A binder for this site on the secreted protein RBT4-like, from Comatulida, faces two kinds of chemistry at once: the exposed edge of a β-strand, whose backbone offers hydrogen bonds, and a surrounding mixture of aromatic, aliphatic and polar side chains. Every effect on binding described here rests on a computed assessment of a modelled structure, with nothing measured experimentally.

The target sequence, possibly one domain of the protein, is: MGASGNQPSESVSVYIHSIFGVCERSQYSLNVSCTNPSGDRNDFNDLRDLRKQIRDAHNYYRCLHGVPPLKLQGKLNKYAQKAAEDNARKGALMPSGGLYGENLYSSYGVPVNGLAITKFWYDKIKDYNFNYPAFSSSQFSQVVWLSSTGLGCGYIKNANEWSYIVCSYDPPGNIPTPEQFSKNVPLPLYTINNNDYI

The starting minibinder, of 83 residues, is: MKKEQKIQIVDDGNMSVMMLTNTLDKKGQYHVVEHLAKMALESGKITEEEFEELLERVKEIPEEDYDKFEALLKEIEKILKRQ

The predicted pose of the binder on its target:
């Protein structure tokens, strides 16, 4: 049973038409204006700036899914910083094993950019099956997880020039039931370019 | 100029690694393989012997042979994606 090629934007138009009688497509377009975070800067001055870049990028993608923004929280920043430092000491990305939701990132030889890091996690949407939610796209689903409200991030660069970034989320996402994924990972308000190849 | 390459590695959970190869010298190539192999070792997907073999393989690849380097990275990526 393969996936159909229906585009989300067309589905939204049809949905509005059926609720309120005859509507023209342009009249009930639900395009939500989401401010793309500005910043072609490929650097940051301090950790606070990086945390803001990542938060703003998350909230852009969350807006594309119609979910409320995350807020930076000091306790999550502190936790994520320790986790990033632990990974840098180990020289490997490893989950912290705690109670928060978590996304991990490391890079070598490139500037750290909060939008690019968040896009890296979000782009896993191309592997996410909204008809059969699965754990395999957990980076994407945590970014847009509806019930998560708090965000915190940590950063460190180790002696071998590896950068380590950890973000922590509270309440945690990726609760492993289909009901939780359906409730917390809504379809995007834009067209996903991935039909016909699932 | 060398081509830019992004390697995205997804392990079970919330892990991602992004690497660019367009400026990597031999030292950088070694560190990239070491990092990825270490992730495979710590997650139990390779043995210590296999870890050391990967490090030896990257040492044997000529610095300018980016195709061989990419192929090694893709091999490690497949290892990391095993369940």

The binder's second strand pairs with the target strand at Leu104 and Ser106, while its first helix lies against target residues Ala92, Tyr108 and Trp162. Each design is made from, and compared with, the best so far, called the parent. Residues numbered 90 or above always belong to the target, and lower numbers here refer to the binder.

## Glutamate at position 15

The first design has glutamate in place of Met15, a second-strand residue resting against the target's Leu93, Pro95 and Leu104. It scores below the parent. Glutamate only grazes the target, probably because a carboxylate is poorly suited to this nonpolar patch.

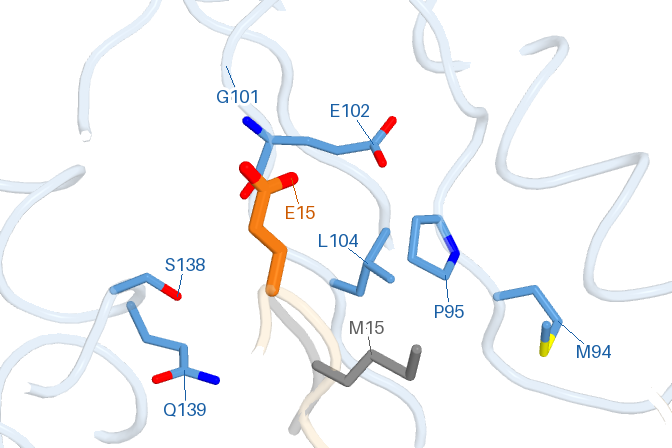
Glutamate (orange) in place of Met15 (gray), with target residues including Met94, Pro95 and Leu104 in blue. Only one of the repeated predictions is pictured each time, with dashes for its possible hydrogen bonds; some don't hold up in repeat predictions, and the text doesn't count them.

## Glutamine at position 18 and arginine at 31

Two substitutions come together: glutamine in place of Met18, which touches Tyr105 and Phe120 from the second strand, and arginine in place of His31, which meets Tyr108 and Asn160 from the helix. The pair is predicted to strengthen binding, and this design becomes the parent. Gln18 adds hydrogen bonds to Tyr105 and the Tyr108 backbone, while Arg31 adds them to Asn160 and, through backbone, Trp162. These bonds may explain the gain, but neither substitution can be credited alone.

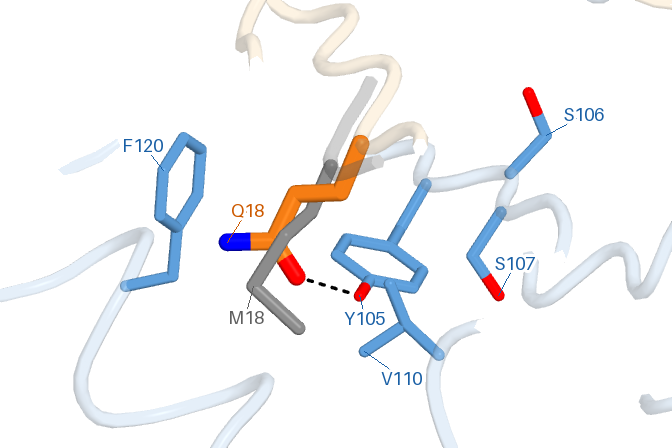
Glutamine in place of Met18, beside target residues Tyr105, Val110 and Phe120.

## Glutamine at position 42

Glutamine in place of Glu42 removes the charge from a helix residue lying against Met94. Predicted affinity is lower. The Met94 contact survives, and although the binder's Met19 loses touch with Trp162, the contacts offer no clear explanation.

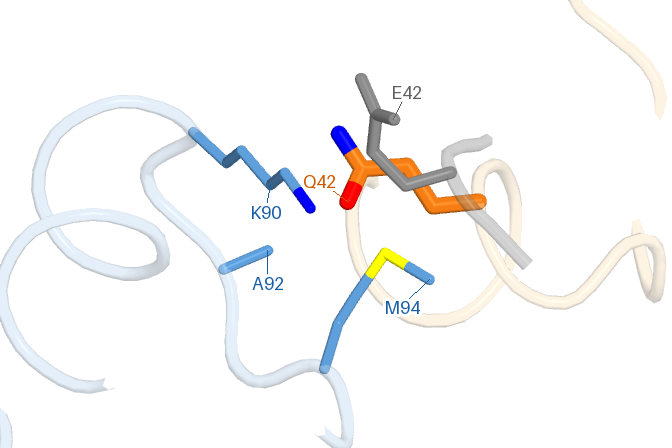
Glutamine in place of Glu42, with target residues Lys90, Ala92 and Met94.

## Arginine at position 7

On the first strand, arginine in place of Ile7 alters a residue that touches Val110. The substitution is predicted to be neutral and is not kept. Arginine merely brushes Val110 and Pro111, suggesting that the original contact contributes little.

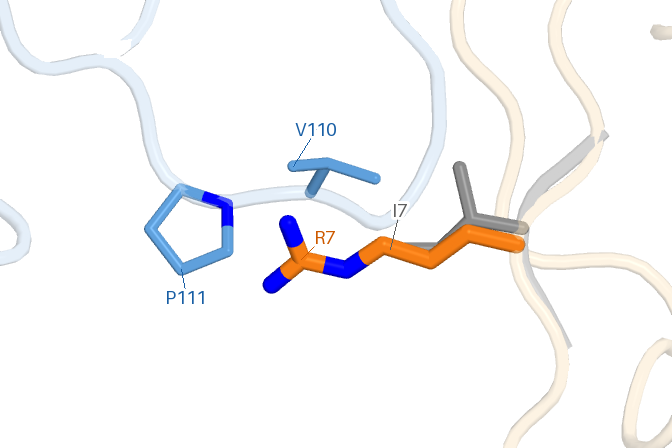
Arginine in place of Ile7, near target residues Val110 and Pro111.

## Leucine at position 18

This design has leucine in place of Gln18, which hydrogen-bonds to Tyr105 and touches Val110 and Phe120. It scores level with the parent, so glutamine stays. Leucine lacks the Tyr105 hydrogen bond but retains both aromatic contacts and the backbone pairing, which may be what matters here.

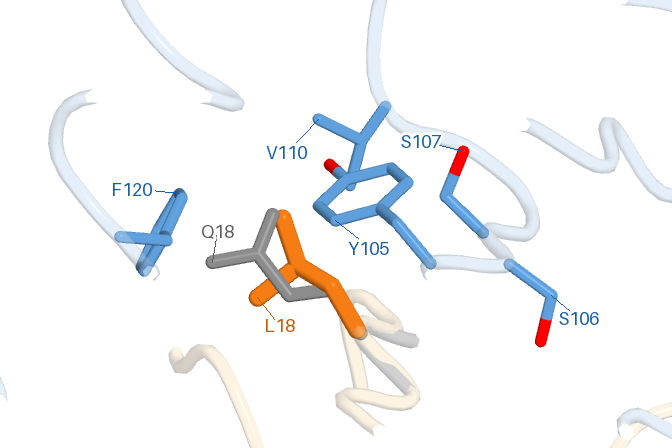
Leucine in place of Gln18, with target residues Tyr105, Val110 and Phe120.

## Proline at position 20

Further along the second strand comes proline in place of Leu20, which touches Gly109 and shares a backbone hydrogen bond with Tyr108. The design comes out ahead in the prediction, and proline is carried forward. It keeps the Gly109 contact but loses the hydrogen bond. Its ring may hold the backbone in a favorable shape, though the contacts alone do not account for the gain.

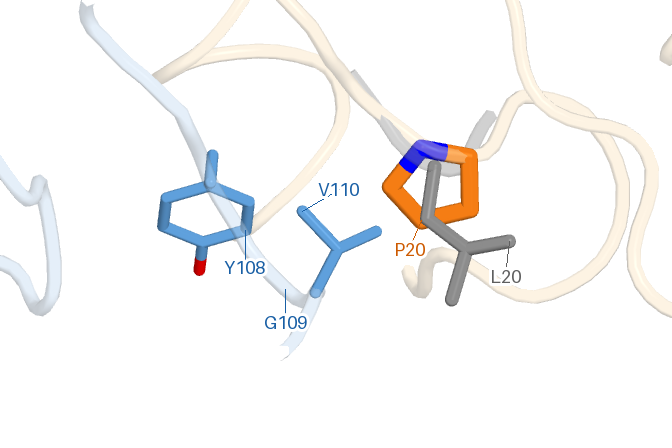
Proline in place of Leu20, beside target residues Tyr108, Gly109 and Val110.

## Glutamine at position 38

Glutamine in place of Lys38 changes a helix residue that leans on Ala92. Predicted affinity is essentially unchanged, and lysine remains. Glutamine makes the same contact, so the positive charge appears dispensable.

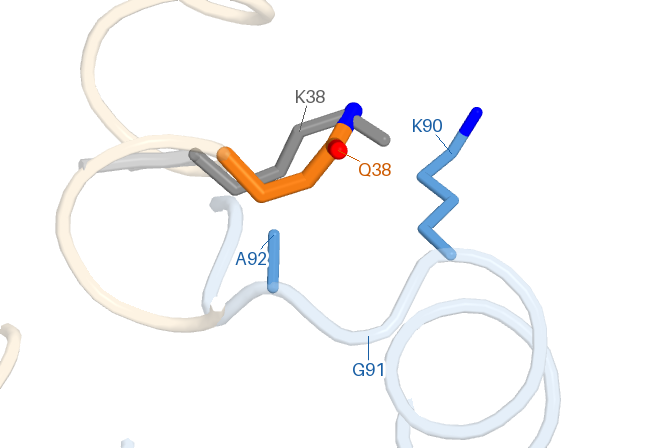
Glutamine in place of Lys38, with target residues Lys90, Gly91 and Ala92.

## Serine at position 14

The loop before the second strand receives serine in place of Asn14, whose side chain hydrogen-bonds to the Glu102 backbone and whose backbone bonds to Leu104 and Gln139. The substitution is predicted to weaken binding. Serine keeps the Leu104 pairing, and new bonds form around Ser138 and Gln139, but the Glu102 bond disappears, perhaps because serine is too short.

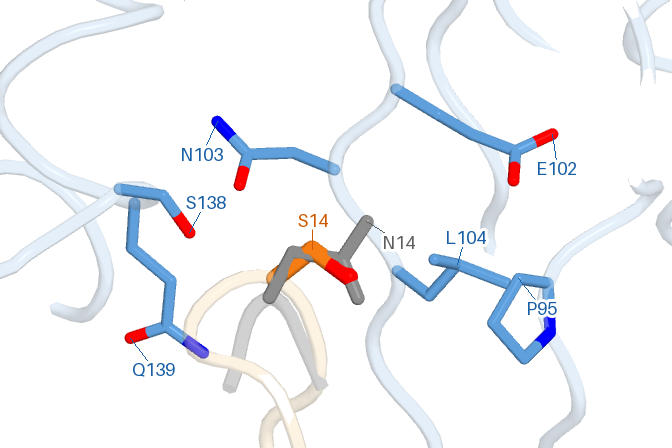
Serine in place of Asn14, among target residues Glu102, Leu104, Ser138 and Gln139.

## Glutamine at position 14

Glutamine in place of Asn14 moves the amide that bonds to Glu102 outward by one methylene. This design scores below the parent. Glutamine settles against Leu104 without making that bond. Together with serine, it suggests that asparagine has the appropriate reach.

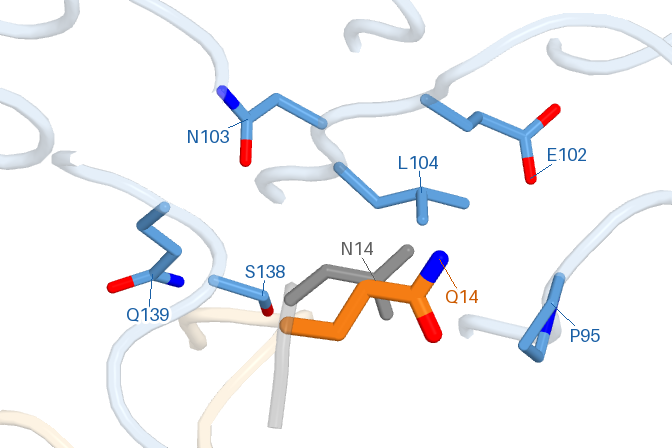
Glutamine in place of Asn14, with target residues Glu102, Leu104 and Gln139.

## Proline at position 16

Next is proline in place of Ser16, a second-strand residue that pairs with the backbones of Leu104 and Ser106 and hydrogen-bonds to Gln139. Predicted affinity is far lower. The binder can no longer be placed reliably on the target. Proline has no amide hydrogen and restricts the backbone, so it probably breaks the pairing here, whereas Pro20 sits at the margin of the paired stretch.

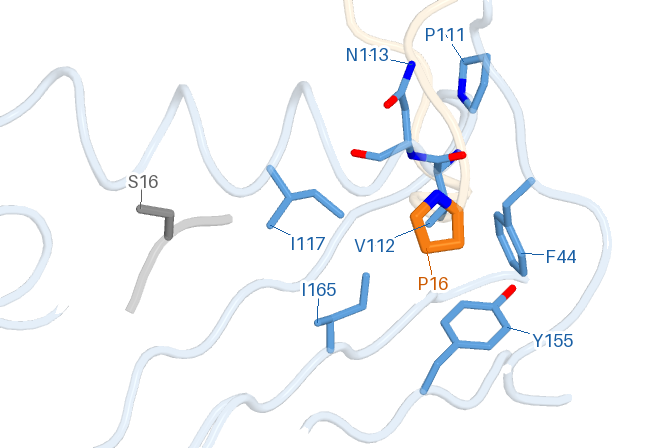
Proline in place of Ser16, laid onto the parent's pose, with target residues including Pro111, Val112 and Ile117.

## Phenylalanine at position 8

Phenylalanine in place of Gln8 alters a first-strand residue with no persistent target contact. The substitution is predicted to be beneficial and joins the parent. Phenylalanine also stays clear of the target, while backbone bonds to Gln139 shift from Asn14 to Gly13 and Met15, and His35 gains contact with Gly91. An indirect effect through the binder's fold is plausible but unproven.

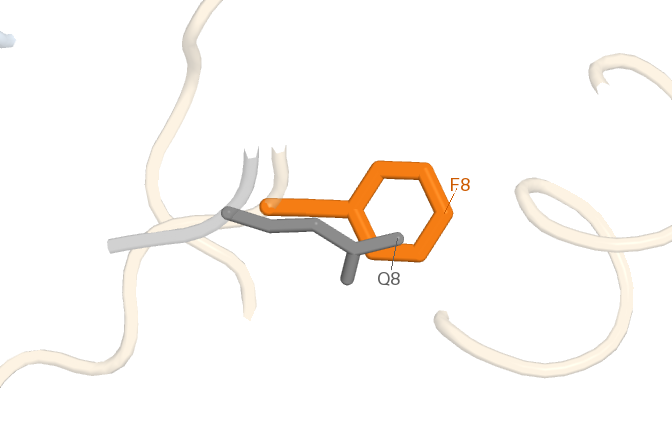
Phenylalanine in place of Gln8, with no target residue near enough to be drawn.

## Glutamate at position 9

The neighboring position takes glutamate in place of Ile9, which rests on Phe120. The design comes out behind in the prediction. Glutamate still touches Phe120 and forms a salt bridge with Lys124, but Asn14 loses its bonds to Glu102 and Leu104. The new charge pair apparently fails to offset the disturbed loop.

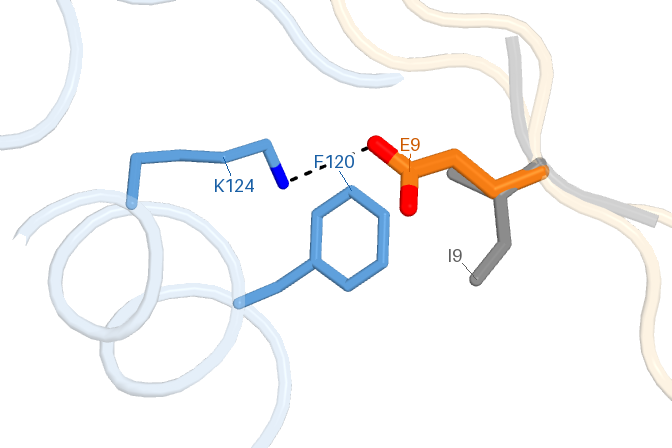
Glutamate in place of Ile9, beside target residues Phe120 and Lys124.

## Alanine at position 15

Alanine in place of Met15 shortens a side chain that now spans Leu93, Met94, Pro95 and Leu104. This is predicted to be deleterious. Alanine reaches only the two leucines, and Asn14 again loses its bonds. Taken with the glutamate result, this implies a need for both length and nonpolar character.

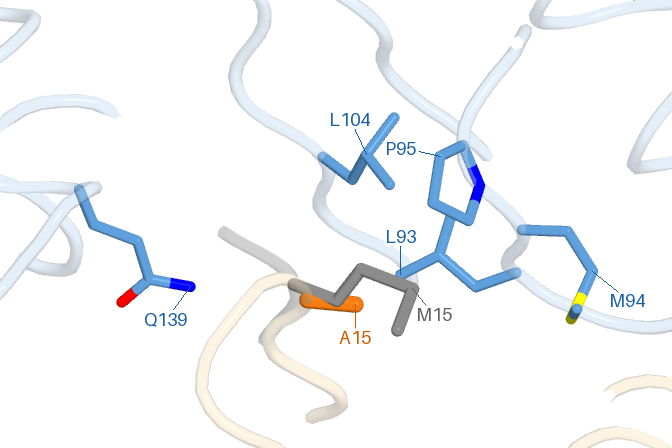
Alanine in place of Met15, with target residues Leu93, Met94, Pro95 and Leu104.

## Methionine at position 24

Here the binder has methionine in place of Leu24, a loop residue lying against Tyr108. It scores below the parent. Methionine touches the same ring, so the contacts leave the difference unexplained, although a more flexible side chain may cost more to immobilize.

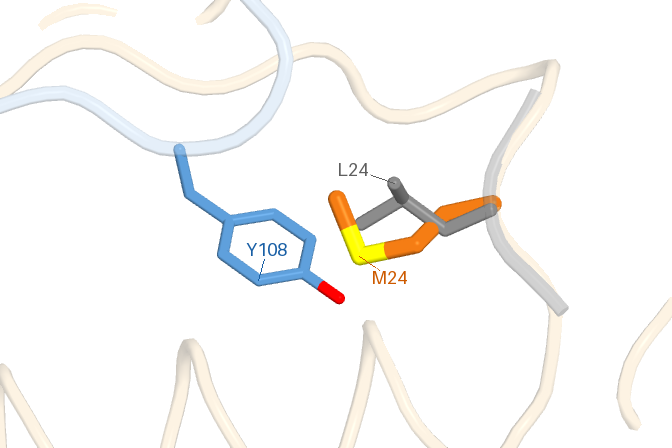
Methionine in place of Leu24, next to target residue Tyr108.

## Isoleucine at position 35

The helix receives isoleucine in place of His35, which sits among Gly91, Ala92, Leu93, Trp162 and Tyr164 and hydrogen-bonds to that tyrosine. The substitution is predicted to weaken binding greatly. Isoleucine touches only the two aromatic residues and forms no hydrogen bond. Histidine's flat, polar ring probably bridges the target's loop and strand in a way that a branched aliphatic group cannot.

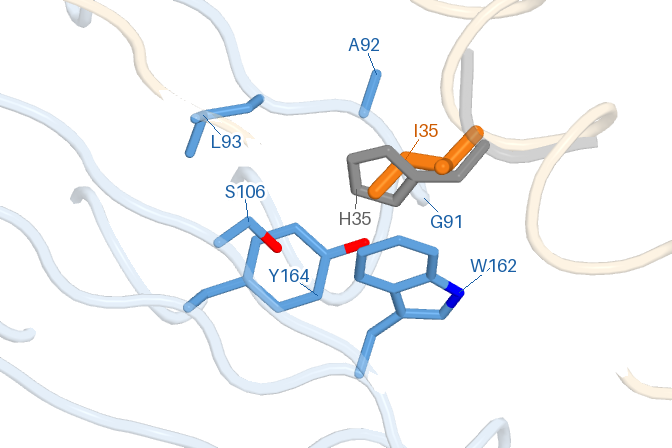
Isoleucine in place of His35, among target residues Ala92, Leu93, Trp162 and Tyr164.

## Arginine at position 18

Arginine in place of Gln18 puts a charge where glutamine bonds to Tyr105 and touches Phe120. The effect is predicted to be neutral, and the parent stands. Like leucine, arginine loses the side-chain hydrogen bond but keeps the aromatic contacts and backbone pairing, pointing to a tolerant position.

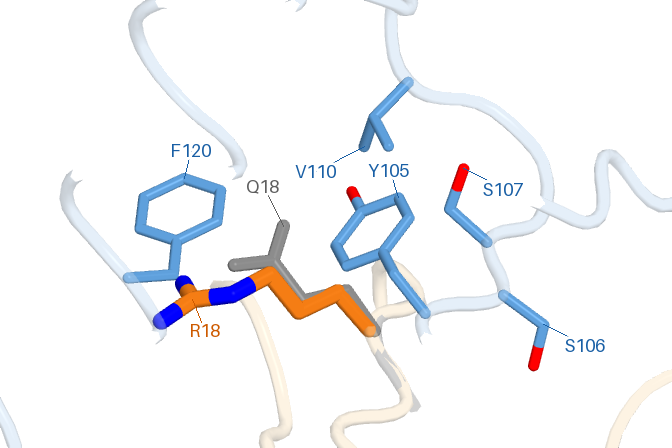
Arginine in place of Gln18, with target residues Tyr105, Ser106 and Phe120.

## What the predictions favor

The best design overall is: MKKEQKIFIVDDGNMSVQMPTNTLDKKGQYRVVEHLAKMALESGKITEEEFEELLERVKEIPEEDYDKFEALLKEIEKILKRQ

It carries phenylalanine in place of Gln8, glutamine in place of Met18, proline in place of Leu20 and arginine in place of His31. It scores far above the starting design, and its interface is predicted with confidence.

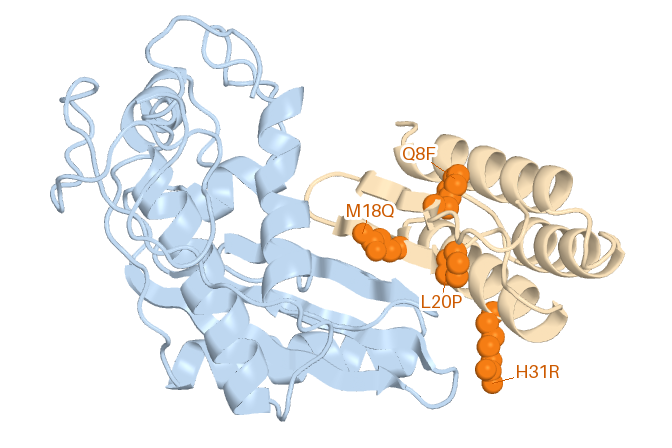
The final complex, with the target pale blue, the binder pale orange and the side chains that differ from the start as orange spheres.

The predictions favor a binder whose backbone at positions 14, 16 and 18 pairs with the target's Leu104, Ser106 and Tyr108. Along this stretch they prefer asparagine at 14, to reach the Glu102 backbone, and a long nonpolar side chain at 15. On the helix they strongly prefer histidine to isoleucine at 35, and they also favor glutamate at 42 and, in the preceding loop, leucine at 24. Proline at 20 and phenylalanine at 8 help for less evident reasons. Arg31 forms a salt bridge with Glu161 in the final model, though its contribution is never isolated.

Positions 7, 18 and 38 tolerate the alternatives examined. The substitutions most worth avoiding, by prediction, are proline in the middle of the paired strand and an aliphatic residue at 35, followed by a short side chain at 15 or a carboxylate at the nonpolar contacts of positions 9 and 15.